Substitutions in a nanobody against a mycobacterial Clp R domain-containing protein

The starting design is a 126-residue nanobody (VHH) that sits against a Clp R domain-containing protein from Mycobacterium, mainly through CDR2 and CDR3. All structures and binding effects here are inferred by computation, and none has been measured.

Target sequence: MLSSDGITSRDLAWALTQLGSAAKRALRRAHDEAYHRQNDHISSLHLLLALMAERSDPVVRALQSRTNGLSALTAAVEEAQGPQRTPRFIHLVYAPNAKSIVFHAARRSKAVGSTDTTPAHMWWALSRHPHSRAGALLFHFDQLDYVERLTQKPF

Starting nanobody: QVQLQESGGGLVQAGGSLRLSCAASGSSVSKNAMGWYRQAPGKEREFVAGISSSGSTKYADSVKGRFTISRDNAKNTVYLQMNSLKPEDTAVYYCAVIDPLSDFGTSDGVNGAHYWGQGTQVTVSS

Predicted starting complex, target first:
């Protein structure tokens, strides 16, 4: 399991510089979901929802074919999110588990020799946070071990 | 409304075994992810083991190979078999219904909402 312990603002800043275009798009989407619902932080659930929206991603394609996969997860998260609201003019920060997912995705990218962090690295990191809301949701729908297996090898 | 009753805690010598039980009402253990958490004095509550609705299991690294989570759907009960107990396992153990989506629309989701039992004390003497 991966932990948020000891991850500093500098570590997160470094991880954000490593993002490829698809990962940047996912994080922007996660921010926008939280911002337009007046959530207090960008959570691991926001990251999960944003990653699931990348239809070309191999993990997303794999989840589309499974019972209790993409459609079930998406419906459950959307039902729980609540309504869109007039945004507050504040800067959102990452909740501890979301920060840890982003940081460890960047570390994974370097460990496997990738030029930048991709959604695949983020899926890998997310699957190693079963204690996060996103990891717990995947576990609840019996997708956590599947995502772990899909992401064991570099894409 | 969900109610969870833990039992089976107690004092045991290092190397010994205990089996914790969690009887649920107002929720089906077969339809939810269920978990065991523990909290030692002065420490944060930590995840120990979980079982999904399909029976898939997950364990904290510190207990893997020693603890086994299981459930009996007919009795609506979840169990934690704890073998090879160590003094470091001393804590109050809580049964939980894992509900990662509770509070999502009202908070940042740092802590998922769980329905908790009252806890049962496990004390492992050296």
């Amino acid at each position: 399991m991966l932990s948020s312990d000891g991850i500093t603002s500098r570590d997160l800043a470094w991880a954000l510089t490593q993002l490829g275009s698809a990962a940047k798009r996912a994080l922007r989407r996660a921010h926008d979901e939280a911002y337009h619902r007046q959530n207090d932080h960008i959570s691991s659930l926001h990251l999960l929802l944003a990653l699931m929206a990348e239809r070309s991603d191999p993990v997303v394609r794999a989840l589309q074919s499974r019972t209790n996969g993409l459609s079930a997860l998406t419906a459950a998260v959307e039902e729980a999110q609540g309504p869109q609201r007039t945004p507050r003019f504040i800067h959102l920060v990452y909740a501890p588990n979301a920060k840890s997912i982003v940081f460890h995705a960047a570390r994974r990218s370097k460990a496997v020799g990738s030029t930048d962090t991709t959604p695949a690295h983020m899926w890998w990191a997310l699957s190693r946070h079963p204690h996060s809301r996103a990891g717990a949701l995947l576990f609840h729908f019996d997708q956590l071990d599947y995502v772990e297996r899909l992401t064991q090898k570099p894409f | 409304q969900v109610q969870l009753q833990e039992s089976g805690g107690g004092l045991v010598q290092a190397g010994g075994s205990l089996r914790l039980s969690c009887a649920a009402s107002g929720s089906s253990v077969s339809k939810n992810a269920m978990g065991w958490y523990r909290q030692a004095p002065g420490k944060e509550r930590e995840f120990v083991a979980g079982i999904s609705s399909s029976g898939s299991t997950k364990y904290a690294d510190s207990v893997k190979g020693r603890f086994t989570i299981s459930r009996d759907n007919a009795k609506n009960t979840v169990y934690l078999q704890m073998n090879s107990l160590k003094p470091e396992d001393t804590a109050v153990y809580y049964c939980a219904v894992i509900d990662p989506l509770s509070d999502f629309g009202t908070s940042d989701g740092v802590n998922g909402a769980h329905y908790w039992g009252q806890g049962t004390q496990v004390t492992v003497s050296s």

Numbering is sequential along each chain and follows no antibody scheme. In the binder's CDR3, L101 and F104 rest on a largely nonpolar helical patch around target L45, V77 and A80, while P100 and S102 hydrogen-bond through their backbones to target R133. Binder A33, S52 and K58 gather around target F139, with K58 also forming salt bridges to target D145 and E148. Every substitution below is in the binder and is made on the running best.

1. After K31T+L101M, the binder is predicted to hold the target far more loosely than the starting design does. K31 in CDR1 only grazes target H140, whereas L101 nestles among target L45, A76, V77, A80 and L137. The variant has no reliable placement, so its contacts are unknown, but losing the leucine's fit is the likelier cause.

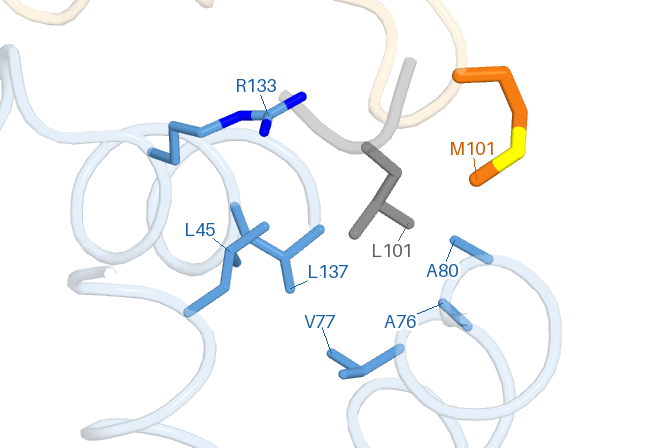
L101M overlaid on the earlier pose near target L45, V77 and L137, with the old side chain gray, the new one orange and target residues blue. Each close-up shows one of several predicted models, with close polar atoms joined by dashes; the description keeps to bonds found in a majority of the models.

2. Quick pass on L101I+D108I+N111T: it seems to hurt predicted binding. Beforehand, D108 and N111 in CDR3 both lightly touch target R133; afterward, no dependable pose emerges. Isoleucine branches closer to the backbone than leucine and may fit poorly at 101, though removing an acid near the arginine could also matter.

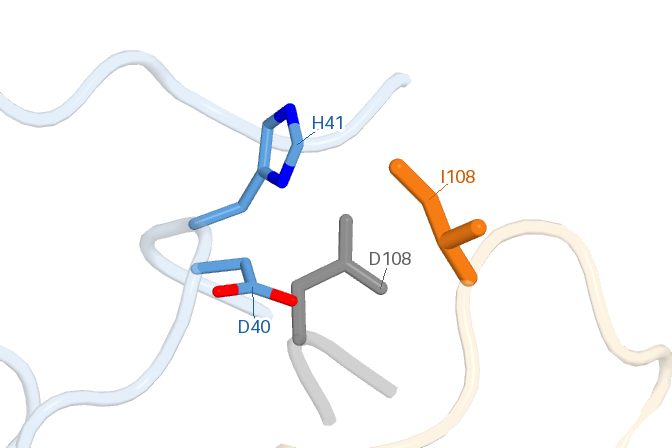
D108I overlaid on the earlier pose, beside target D40 and H41.

3. T57M+P100M+G112Q is evaluated for binding, and the computed call is strongly unfavorable. T57 and G112 are peripheral, but P100 lies against target R133, A136 and L137. Proline restricts the backbone, so replacing it may cost both loop shape and packing. With the variant's position uncertain, that remains an inference.

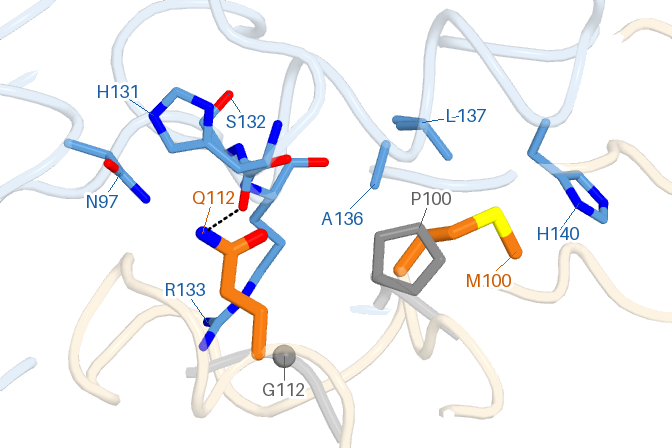
P100M+G112Q with target residues including R133, A136 and L137.

4. After K58G+D108Y+G112L, the expected hold is much looser than the running best's. Glycine removes the side chain that lies across target P130, F139 and L144 and pairs with D145 and E148. The other substitutions add bulk near target R133. No convincing complex results, and the effects cannot be separated.

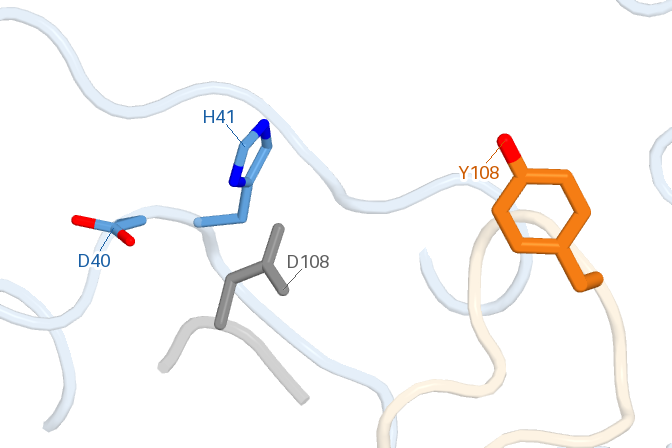
D108Y superimposed on the earlier pose, near target D40 and H41.

5. Quick pass on G112N: it seems to help modelled binding. The CDR3 glycine scarcely reaches target R133, while asparagine rests against that residue and hydrogen-bonds to its backbone. A short amide apparently suits the available space. G112N is carried forward.

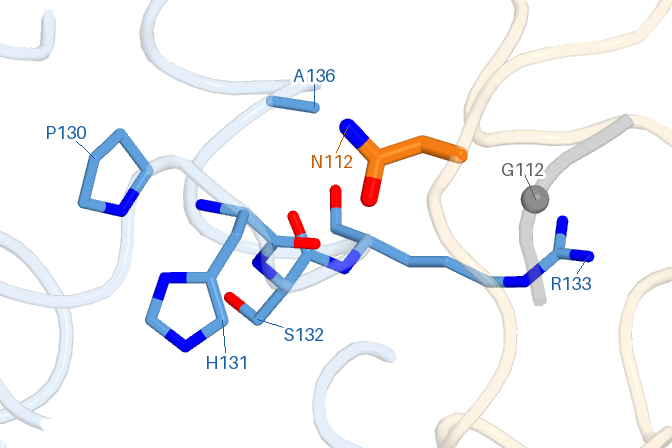
G112N beside target H131, S132 and R133.

6. For D103K, the predicted call is strongly unfavorable. This CDR3 position trades a faint contact with target R133 for one with E79. Binder P100 stops packing against target R133, and binder L101 loses target L45 and A80. A positive charge near the arginine may displace the loop, and a new salt bridge from binder D61 to target R128 evidently does not compensate.

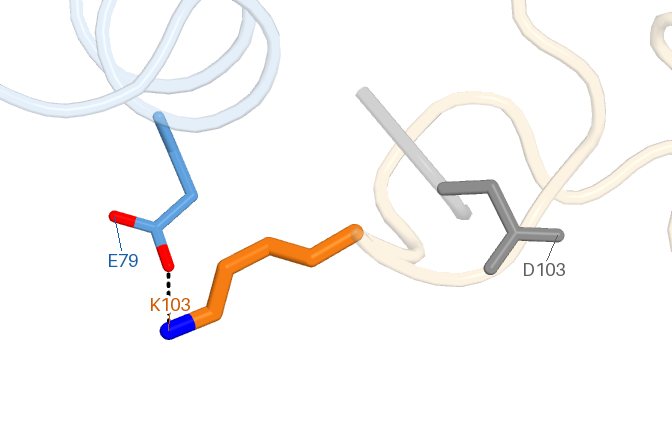
D103K near target E79, with the old binder overlaid on the new pose.

7. After Y59F, the binder is predicted to hold on more loosely than the running best does. The CDR2 tyrosine has no consistent target contact. Phenylalanine just brushes target M1, and binder F47 gains target H131. These contacts do not explain the loss.

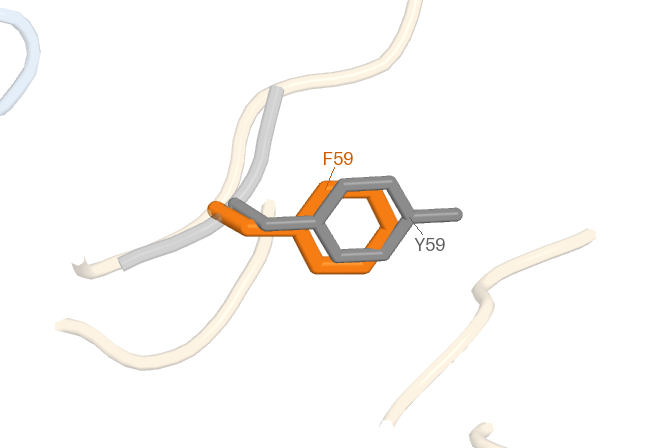
Y59F, with no target residue close enough to draw.

8. Quick pass on K58N+P100Y: it seems to hurt computed binding badly. Asparagine lacks the reach and charge that K58 uses at target D145 and E148, and tyrosine puts a large ring where proline fits against target A136 and L137. Either could be responsible, and the variant cannot be placed with confidence.

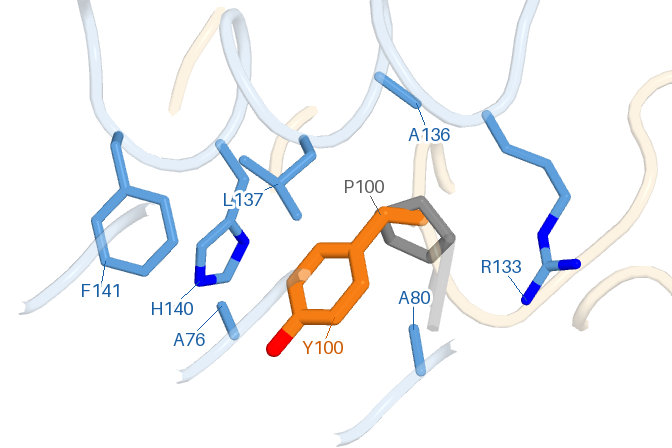
P100Y among target R133, A136, L137 and H140.

9. G50T is evaluated, and the predicted effect on binding is neutral. Threonine in CDR2 packs against target F139, which glycine hardly touches, and binder S56 joins it there. However, binder S52 and S56 lose hydrogen bonds to target D142, so gains and losses may cancel. The running best keeps G50.

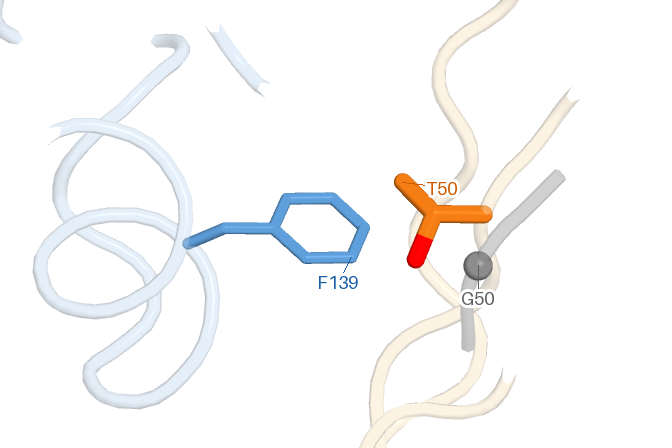
G50T next to target F139.

10. After I51K+I98T+F104W, the modelled grip is far weaker than the running best's. The isoleucines make only glancing contacts, whereas F104 sits on the patch around target L45, H46 and A80. Tryptophan may be too large there, or the polar replacements may disturb the nanobody itself. There is no trustworthy pose to decide between these readings.

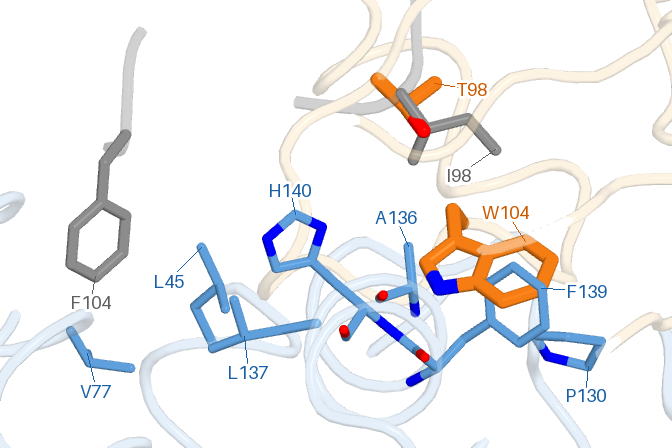
F104W+I98T overlaid on the earlier pose, with target L45, V77, A136 and F139.

11. Quick pass on K58F+V110D+N112G: it seems to help predicted binding. F58 gives up the lysine's salt bridges but still covers target P130, F139 and L144. In CDR3, where V110 has no stable contact, D110 hydrogen-bonds to the side chain and backbone of target S44, and its own backbone bonds to target N97 and R133. Aspartate is well suited to accepting such bonds at the start of a helix. Position 112 loses the asparagine's bond to R133, but the restored glycine bonds backbone to backbone with target H131. No substitution can take sole credit, and all three are carried forward.

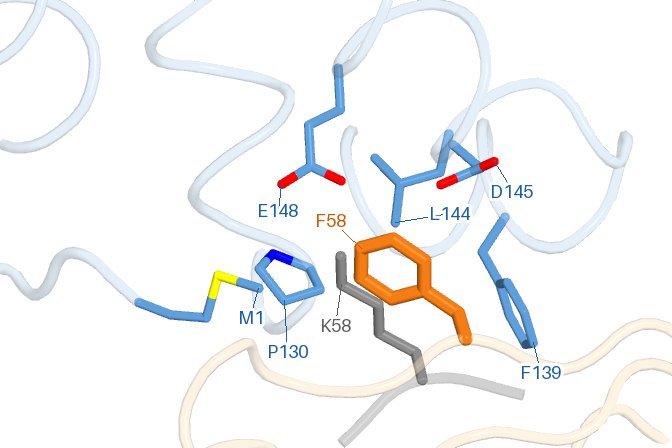
K58F with target P130, F139, L144, D145 and E148.

12. For S52V+L101N+F104L, the computed call is strongly unfavorable. S52 normally touches target F139, while L101 and F104 share target L45 and A80. A polar amide at 101 and a smaller side chain at 104 probably cover that greasy surface poorly, although no reliable pose is available to check.

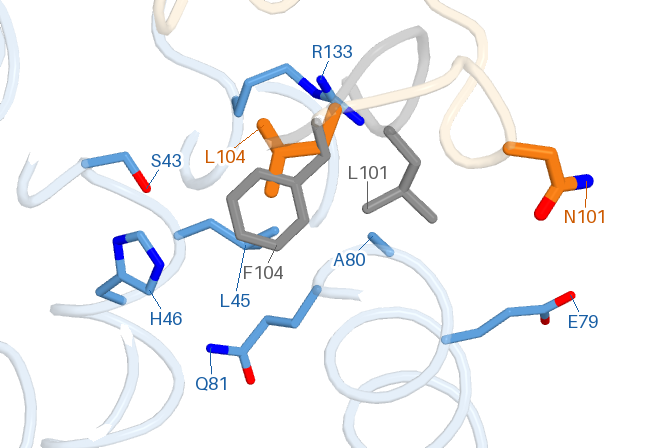
F104L+L101N near target L45, H46, A80 and Q81.

13. After G50N+I51V, the binder is expected to hold on more tightly than the running best does. N50 fills in against target F139, while position 51 stays marginal. Binder Y37 gains target H131 and binder D108 forms a salt bridge with target R133, though binder S54 loses its bond to target D142. Threonine at 50 also reaches F139 without a net gain, so that contact alone may not be the explanation. Both substitutions are carried forward.

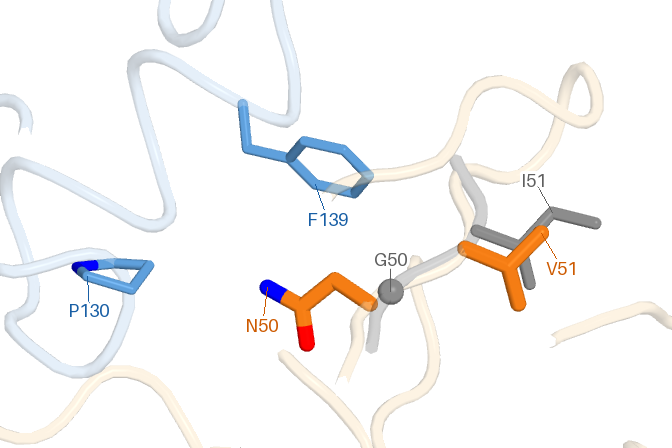
G50N+I51V beside target P130 and F139.

14. Quick pass on S107F+D110K: it seems very damaging to modelled binding. K110 abandons the aspartate's network with target S44, N97 and R133 for a salt bridge to target D5. F107 exchanges the serine's backbone bond to target D40 for packing against target H41 and P96. The lost network is the main suspect, but this round does not isolate it.

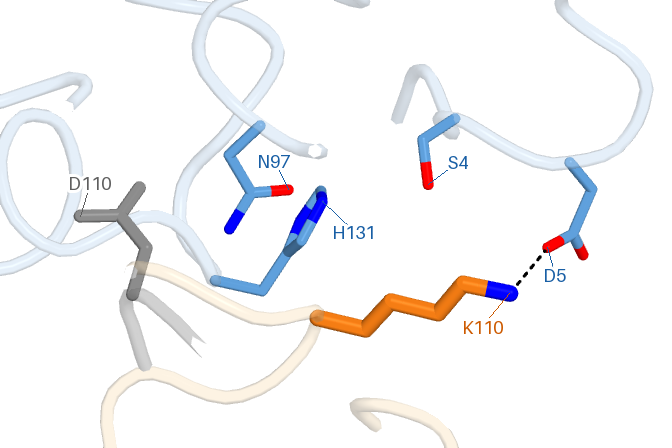
D110K near target D5, N97 and H131, with the old binder overlaid on the new pose.

15. S52W+S56R+F58E is evaluated, and the predicted call is strongly unfavorable. In the running best, S52 touches target F139, S56 hydrogen-bonds to target D142, and F58 lies beside target D145 and E148. Glutamate may be repelled by those acids, and two large side chains may crowd CDR2. The variant's own contacts are unresolved.

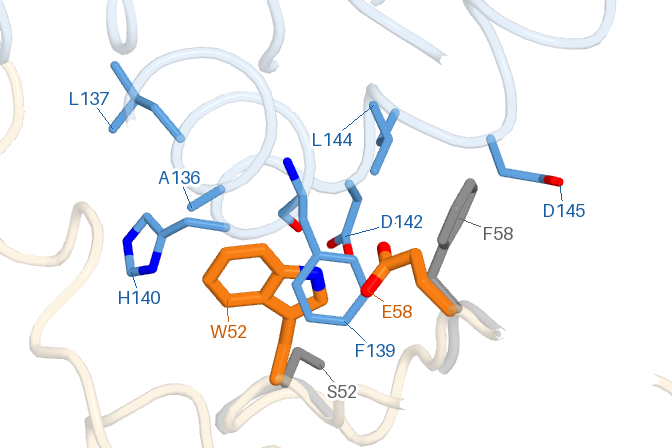
F58E+S52W superimposed on the earlier pose, with target F139, D142, L144 and D145.

16. After S102W+G109H, the binder is predicted to hold on about as tightly as the running best does. W102 keeps the backbone bond to target R133, which may be why such a different side chain is tolerated. H109 loses the glycine's bond to target N97, and binder D108 swaps its R133 salt bridge for contact with target H41. Neither substitution is kept.

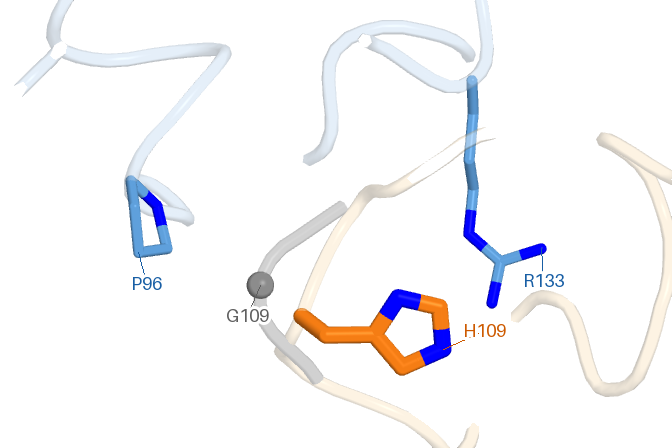
G109H beside target P96 and R133.

The overall best is the design from round 13, predicted to bind far better than the start. It carries G50N+I51V+K58F+V110D, with position 112 back to glycine.

Final nanobody: QVQLQESGGGLVQAGGSLRLSCAASGSSVSKNAMGWYRQAPGKEREFVANVSSSGSTFYADSVKGRFTISRDNAKNTVYLQMNSLKPEDTAVYYCAVIDPLSDFGTSDGDNGAHYWGQGTQVTVSS

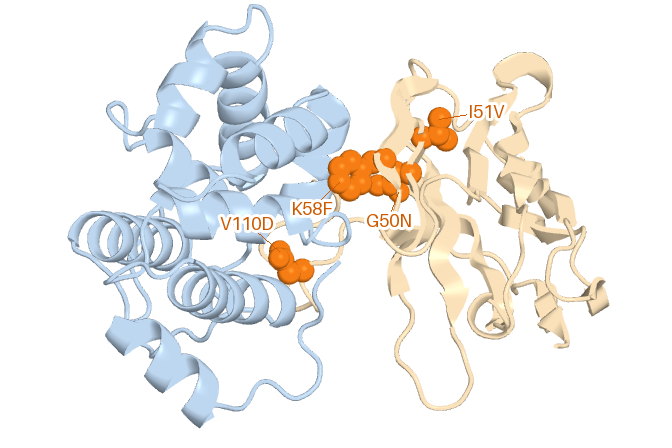
The final complex, with the target pale blue, the binder pale orange and the side chains that differ from the start as orange spheres.

For this target, the predictions favor a CDR3 with proline at 100 against target R133, A136 and L137, and leucine at 101 and phenylalanine at 104 on the nonpolar patch around target L45 and A80. Every round that replaces one of them fares worse, though always with other substitutions present. They also favor a short hydrogen-bond acceptor, aspartate, at binder 110 facing target S44. In CDR2, the preferred combination is asparagine at 50 against target F139, valine at 51, small polar residues at 52 and 56, and an aromatic ring at 58 over target P130, F139 and L144.

The clearest things to avoid are D103K and Y59F, each of which weakens predicted binding on its own. Combined substitutions also argue, less directly, against lysine at binder 110 and against a small or acidic residue at binder 58.